Mutating a minibinder against an SGNH hydrolase-type esterase domain

The target is an SGNH hydrolase-type esterase domain-containing protein from Didymodactylos carnosus. Its binding site follows a β-strand, with helices on either side.

Target sequence: MKYDTPDVAIEKTANLIREFKLAYPNTKLALTTLPHIRVSGLKPTIDQVNADTDEFNARLSSLADDYIDVIKVRYTDKMLLRDGIHLNSSGTKELTSSMNKYLKRRF

Starting binder, a 66-residue minibinder: MIRPEDLPLPDGVVVVYDGPAEGAAERIREARREGLEPLVLFIIPRDPDPDRPNPLRFVVAARRRR

Predicted starting complex, target first:
Amino acid sequence: MKYDTPDVAIEKTANLIREFKLAYPNTKLALTTLPHIRVSGLKPTIDQVNADTDEFNARLSSLADDYIDVIKVRYTDKMLLRDGIHLNSSGTKELTSSMNKYLKRRF
Amino acid sequence: MIRPEDLPLPDGVVVVYDGPAEGAAERIREARREGLEPLVLFIIPRDPDPDRPNPLRFVVAARRRR
């Protein structure tokens, strides 16, 4: 099972951004931040995964420019299903509310 | 999972793609040919595959043109 470090995840994200910017320079990209997870038995530890998530989310903000917006979604620890990874209905509502606010503000 | 009916969109804006990265670029091209203007590509977390933690989900919103 492969786990992406913040460095690898940022590089993959930057590569995808580059591809889309070349193909569609007039379409905005909007990146949403990742939630913390609550996965029992995952390696590395839950604390390490969430520290890495915080680092990744902070580094997403450094990607913001005229082409890229970053949407900070305010997840809580009660927004995950029992599996500790997937958003429950409350988390989905928080995500969609954040996306809707962005769309109304920008367009 | 975000369904189109669960995302209250501004007037004239529709979701044209919601899925993995591999299909987003082609769908953007198709939407332009259909007379839509792709406005924004959202990159968001989605239901992770147990074998691939932190998979990304791509959502494209577009507006009808005149």
């Amino acid at each position: 099972m492969k786990y992406d470090t913040p460095d690898v995840a940022i590089e993959k994200t930057a590569n995808l951004i580059r591809e889309f910017k070349l193909a569609y320079p007039n379409t905005k990209l909007a990146l949403t931040t990742l939630p913390h997870i609550r996965v029992s038995g995952l390696k590395p530890t839950i604390d390490q995964v969430n520290a890495d998530t915080d680092e990744f989310n902070a580094r997403l903000s450094s990607l913001a420019d005229d082409y890229i917006d970053v949407i900070k979604v305010r997840y809580t620890d009660k927004m995950l299903l029992r599996d500790g990874i997937h958003l429950n209905s409350s988390g989905t509502k928080e995500l969609t509310s954040s996306m809707n606010k962005y769309l109304k503000r920008r367009f | 999972m975000i369904r189109p009916e669960d995302l209250p969109l501004p007037d004239g804006v529709v979701v044209v793609y919601d899925g993995p990265a591999e299909g987003a670029a082609e769908r953007i091209r198709e939407a332009r040919r259909e007379g839509l203007e792709p406005l924004v590509l959202f990159i968001i977390p989605r239901d992770p595959d147990p074998d691939r933690p932190n998979p990304l989900r791509f959502v494209v919103a577009a507006r009808r043109r005149r």

All structures and changes in binding here come from computation, not experiment. Each design mutates the reference, meaning the best binder up to that point, which is initially the starting sequence. Mutations always belong to the binder.

Q: Binder L7 touches target T96 and M99, while L39 and L41 pair with the target strand and meet F107, F20 and L29. What does L7V+L39R+L41P do?

A: Predicted binding is weaker, and no reliable complex emerges. Proline lacks the backbone NH used in strand pairing, making L41P a plausible cause, though it is not isolated.

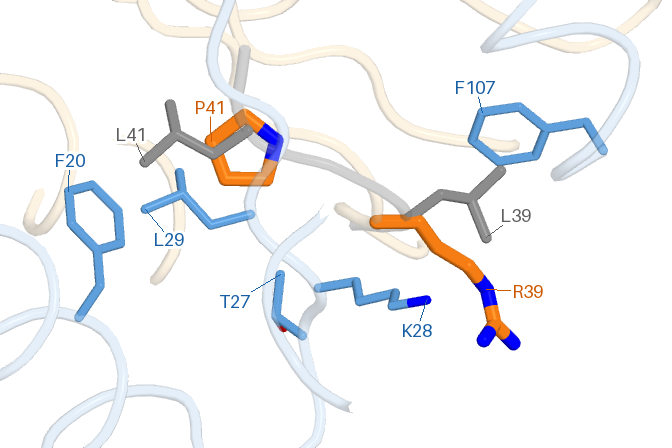
L41P and L39R near target F20, K28, L29 and F107, with old side chains gray, new ones orange and target residues blue. Only one of the repeated predictions is pictured each time, with dashes for its possible hydrogen bonds; the description keeps to bonds found in a majority of the models.

Q: Binder I43 rests against target L31 and hydrogen-bonds to A30 and T32. How does I43L compare?

A: Predicted affinity is about the same. The binder repositions, leaving L43 only grazing target T32, while binder E22 gains a salt bridge to target K12. Gains elsewhere may offset the lost strand bonds.

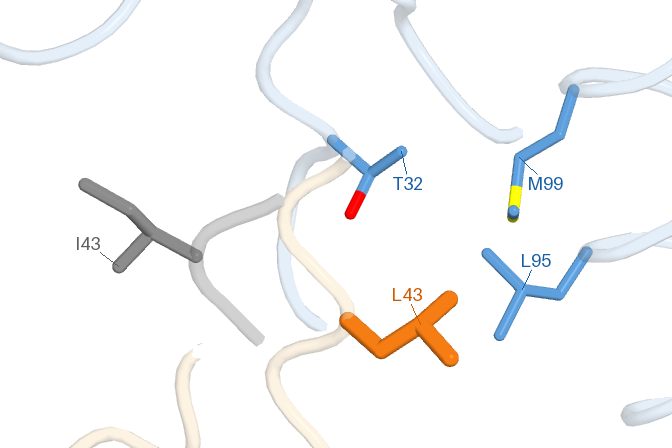
I43L with target T32, L95 and M99, the old binder overlaid on the new pose.

Q: Binder L41 contacts target F20 and L29, and F42 sits among target A30, I71, M99, Y102 and L103. What follows from L41E+F42Y?

A: This is a poorer predicted binder, with no dependable placement. Burying a charge or a hydroxyl among these largely nonpolar residues is probably costly; either mutation could be responsible.

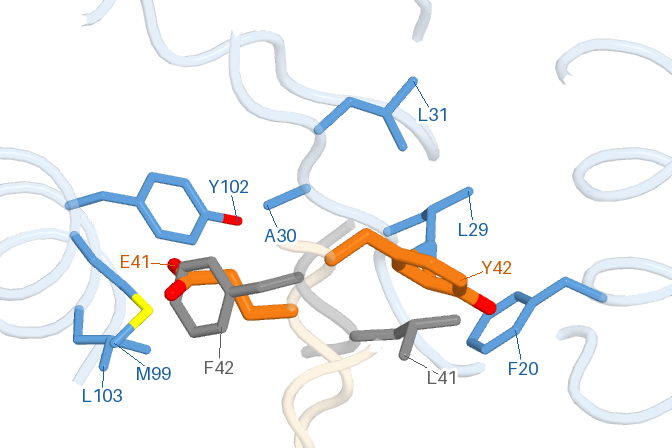
L41E and F42Y beside target F20, L29, M99, Y102 and L103.

Q: In the binder's N-terminal loop, I2 touches target L95, T96 and M99, P8 touches N100, and P10 touches L103. What about I2V+P8G+P10L?

A: Predicted binding hardly changes. In an altered pose, V2 meets target L87 and T92, G8 and L10 make backbone hydrogen bonds to N100, and L10 also reaches L103 and K104. Some strand pairing disappears, perhaps cancelling these gains.

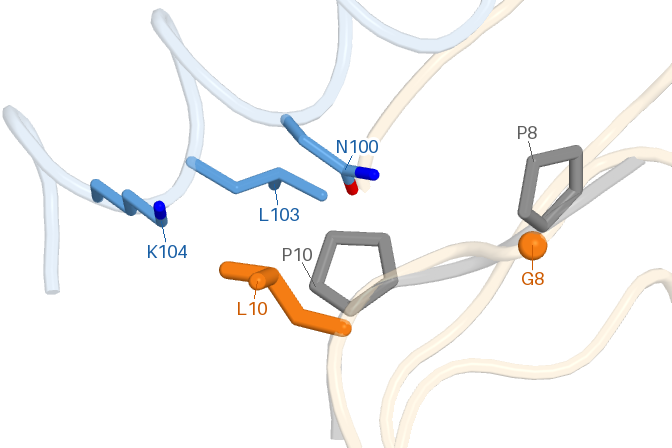
P8G and P10L near target N100, L103 and K104, with the old binder superimposed.

Q: Binder L39 and L41 pair with target K28 and A30. What happens with just L39R+L41P?

A: Predicted affinity decreases, and the model finds no convincing pose. The strand mutations therefore do harm without L7V, probably by disturbing pairing or nonpolar packing.

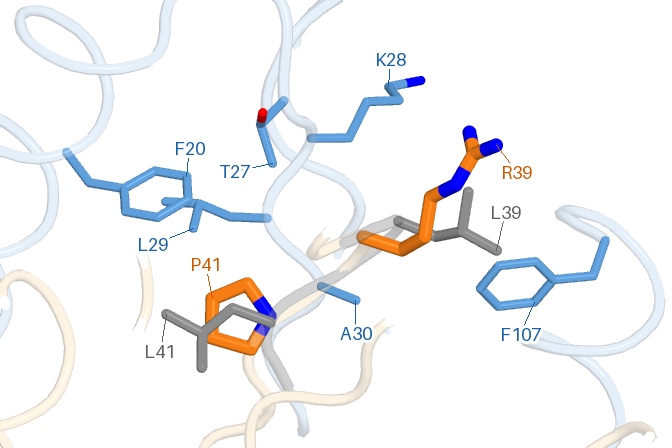
L39R and L41P alongside target F20, K28, A30 and F107.

Q: Binder L7 lies against target T96 and M99. How does L7F fare?

A: The mutation is computed to be roughly neutral. The binder moves, and F7 keeps target T96 but loses M99. The larger ring appears to be tolerated without fitting any better.

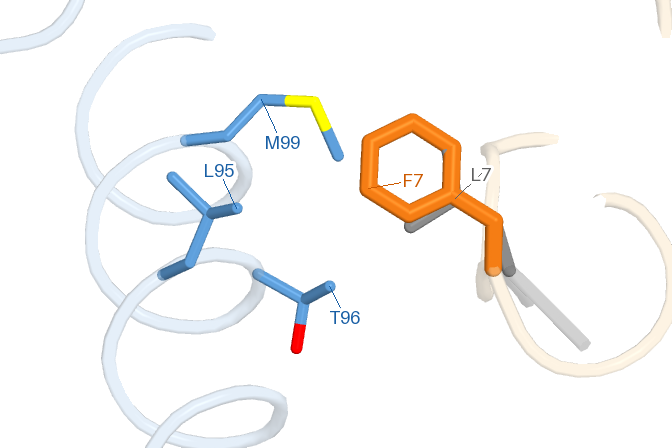
L7F near target L95, T96 and M99, with the old binder overlaid.

Q: The binder's loop residue P8 touches target N100. What is the effect of P8Y?

A: Predicted binding is stronger, and this design becomes the reference. Y8 still contacts target N100 and adds a backbone hydrogen bond to it, as does binder D6. Replacing proline may let the loop settle against the helix, with the ring supplying surface that glycine could not.

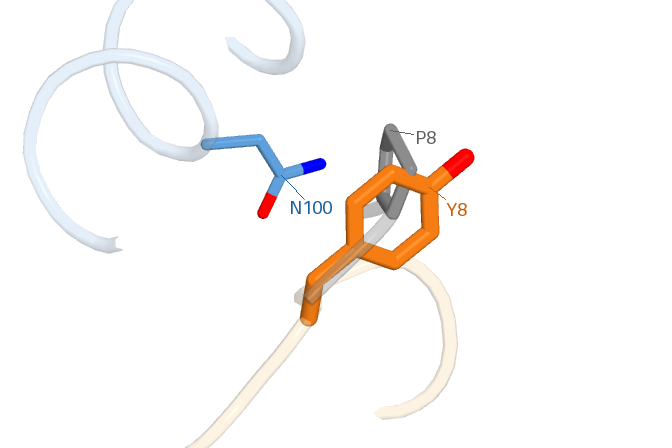
P8Y next to target N100.

Q: In this reference, binder L39 touches target F107, while L41 meets L16 and L29 and pairs with A30. What does L39R+L41P do here?

A: Predicted binding is much weaker, again without a credible complex. The altered loop apparently cannot compensate for a disrupted strand.

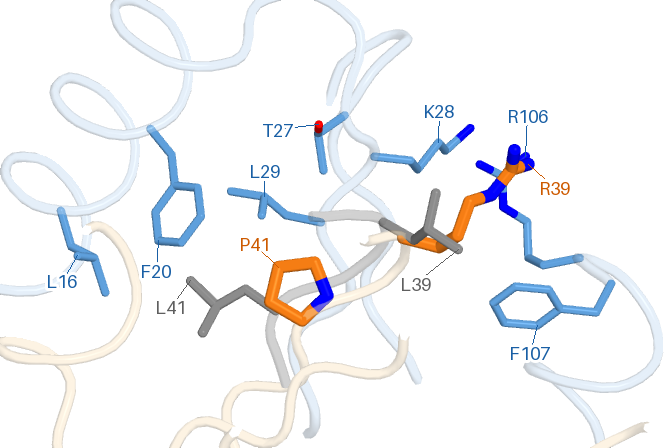
L39R and L41P near target L16, F20, L29 and F107.

Q: R29, in the binder's helix, forms a salt bridge with target E19. What comes of R29T?

A: Predicted affinity stays about level. T29 hydrogen-bonds to target Y24 instead, suggesting that one polar contact can substitute for another here.

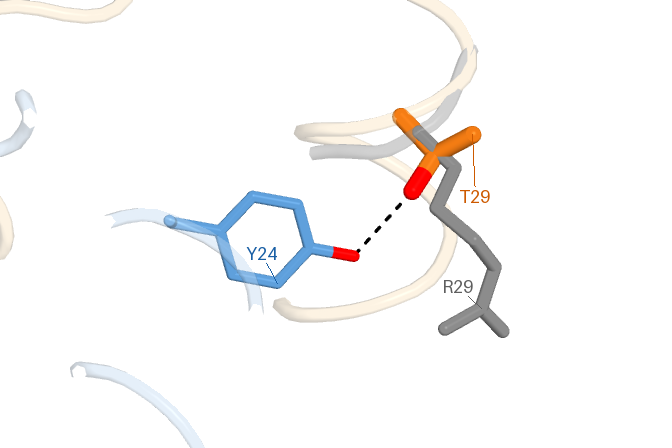
R29T beside target Y24, with the old binder superimposed.

Q: Binder A31, in the helix, only brushes target Y24, and loop residue D51 only brushes target K2 and Y3. How does A31K+D51M perform?

A: It is a better predicted binder and takes over as the reference. Neither new residue contacts the target consistently, although binder I2 gains target T92 and M99. The contacts offer no clear explanation, and neither mutation can be credited alone.

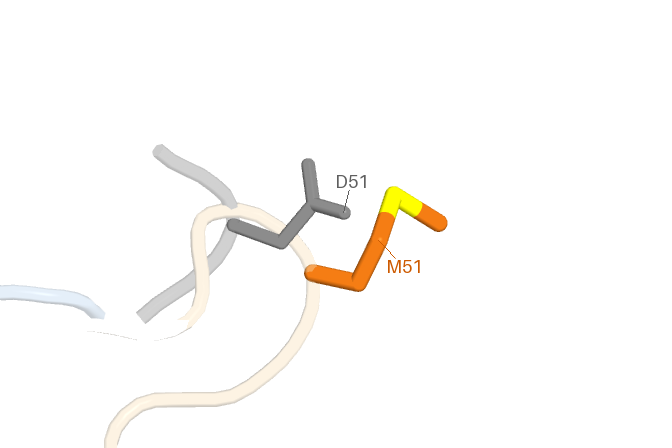
D51M, with no target residue close enough to draw.

Q: Binder M1 hydrogen-bonds through its backbone to target T92, I2 contacts T92, L95, T96 and M99, and L7 contacts M99. What results from M1H+I2Y+L7H?

A: The combination is computed to be unfavorable. H1 loses steady contact, Y2 lies against target T92, K93 and T96, and H7 meets T96 and N100. These more polar residues leave target L95 and M99, which probably prefer the aliphatic side chains.

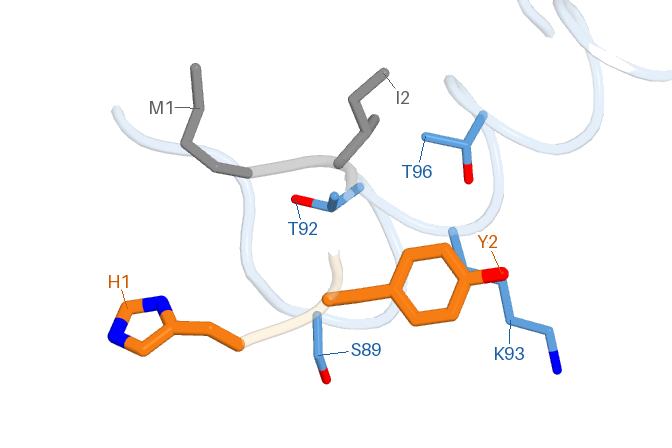
M1H and I2Y near target S89, T92, K93 and T96, with the old binder overlaid.

Q: Binder L7 touches target M99, Y8 engages N100, and P38 rests on Y24 and hydrogen-bonds to T27. What does L7V+Y8D+P38G change?

A: Predicted affinity decreases sharply. The binder sits differently, V7 and G38 make only glancing contact, and D8 retains just the backbone bond to target N100. Binder L39 also unpairs from target K28. Smaller side chains and a more flexible strand entry may share the blame.

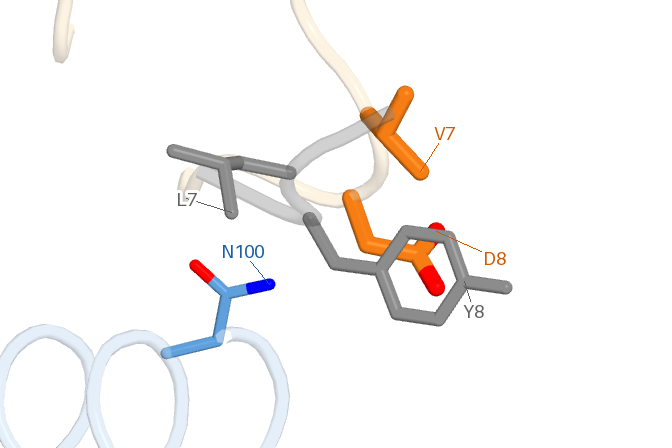
L7V and Y8D near target N100, with the old binder superimposed.

Q: P45, just past the binder's pairing strand, contacts target L34. What does P45L do?

A: Predicted binding is essentially unchanged. L45 keeps target L34, reaches F56 and L60, and makes a backbone hydrogen bond to T32. The fit looks suitable, but small losses elsewhere may balance it.

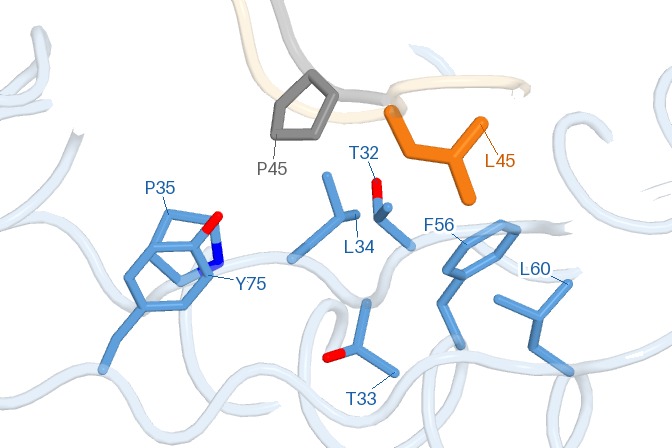
P45L among target T32, L34, F56 and L60.

Q: Binder P45 touches target L34, while loop residues M51 and R52 have no lasting target contact. What about P45L+M51D+R52D?

A: Predicted affinity increases, making this the reference. L45 makes the same contacts as in the previous design, and neither aspartate holds onto the target. Since P45L alone is neutral, the more acidic loop seems to matter, alone or together with L45, though the contacts do not show how.

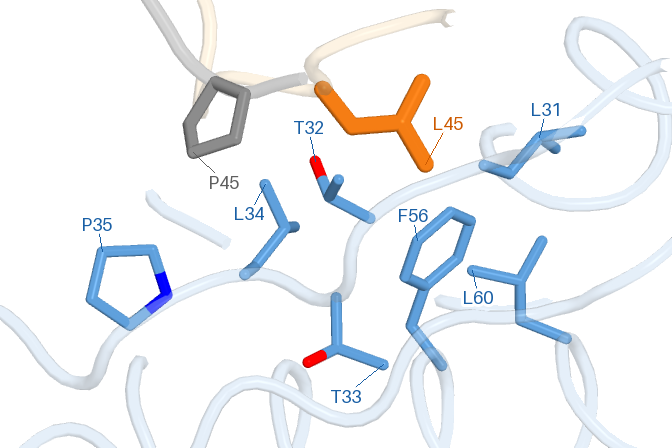
P45L with target L31, T32, L34, F56 and L60.

Q: R57, on another binder strand, makes no consistent target contact. How does R57W turn out?

A: The mutation is computed to be favorable and is carried forward. W57 also stays off the target, but binder D49 gains a salt bridge to target K2, and binder L56 meets target L16. The effect is presumably indirect, perhaps through the shape or charge of the neighboring loop.

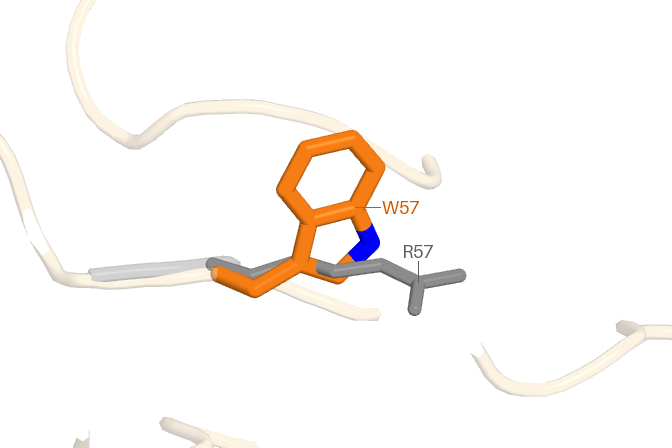
R57W, with no target residue near enough to show.

Q: Binder L7 now contacts target M99 and L103, and I43 contacts L16 and L31 while pairing with A30 and T32. What follows from L7V+I43A?

A: The design is a far poorer predicted binder. A43 keeps the backbone pairing but loses the side-chain packing, and V7 touches target N100 instead of M99 and L103. Lost hydrophobic burial is the likely cause, though the two mutations cannot be separated.

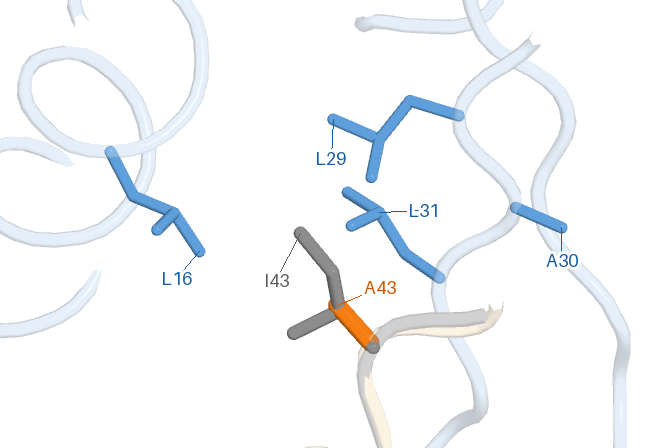
I43A near target L16, L29, A30 and L31.

Q: The binder's loop residue L56 lies against target L16. How does L56M compare?

A: Predicted affinity is similar. M56 preserves the contact, which seems to accept either flexible nonpolar side chain.

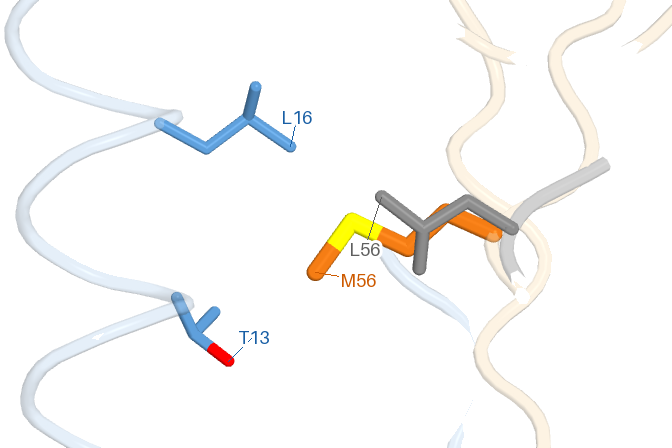
L56M beside target T13 and L16.

Q: Binder F58, on the same strand as W57, touches target F20. What is the effect of F58V?

A: Predicted binding barely moves. V58 still reaches target F20, and binder I43 now meets it too, possibly making up for the missing ring.

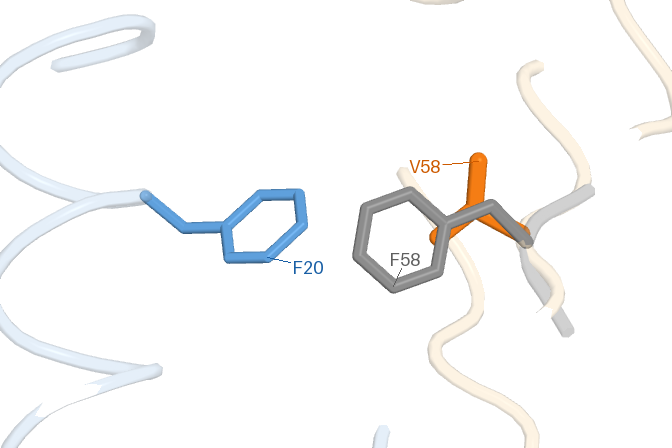
F58V next to target F20.

Q: Binder L39 pairs with target K28 and leans on F107. What happens with L39Q?

A: Predicted binding is weaker. Q39 keeps both contacts, but binder D49 loses its salt bridge to target K2. A polar amide is probably a poorer partner for the F107 ring than leucine, consistent with the designs containing R39.

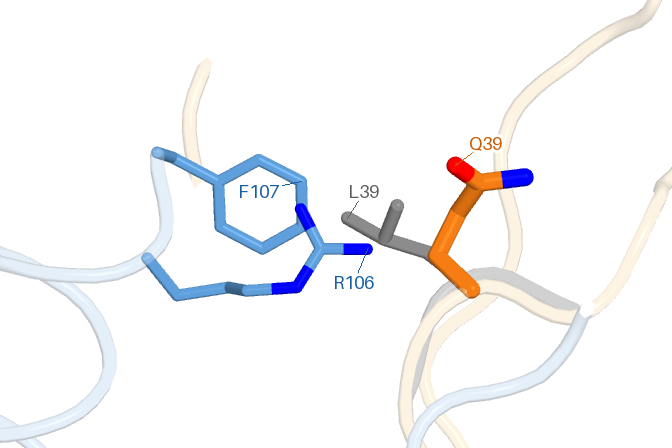
L39Q near target R106 and F107.

The best design overall is the reference reached with R57W. It carries P8Y+A31K+P45L+R52D+R57W, with position 51 back to aspartate. Its predicted binding is much stronger than that of the start, and its interface is modelled with confidence.

Final binder: MIRPEDLYLPDGVVVVYDGPAEGAAERIREKRREGLEPLVLFIILRDPDPDDPNPLWFVVAARRRR

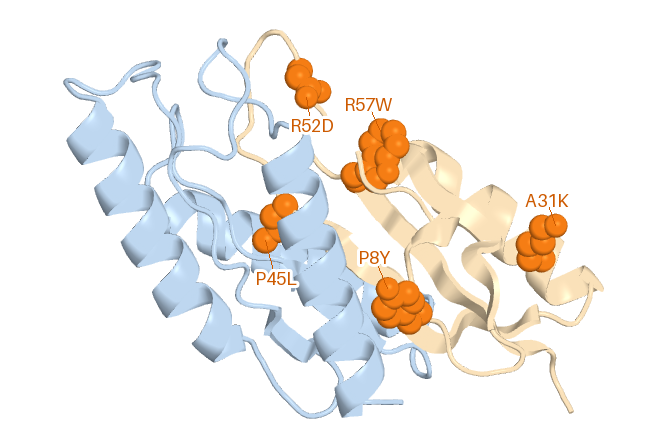
The final complex, with the target pale blue, the binder pale orange and side chains that differ from the start as orange spheres.

The predictions favor a binder strand that pairs with target K28, A30 and T32 and carries sizable hydrophobic side chains. Binder L39 meets target F107, L41 meets F20 and L29, F42 sits among I71, M99, Y102 and L103, I43 covers L16 and L31, and I44 meets L95 and M99. Beside the strand, they favor nonpolar residues at binder positions 2 and 7 against the target helix bearing M99, and tyrosine at position 8 against target N100.

At the other end, binder L45 fits against target L34, F56 and L60 without a predicted gain on its own, and an acidic binder loop faces target K2. Binder positions 29, 56 and 58 tolerate the substitutions tried. The predictions disfavor a polar residue at binder position 39, as well as combinations that put proline or charge into the pairing strand, shrink positions 7 and 43, or make the N-terminal contacts more polar.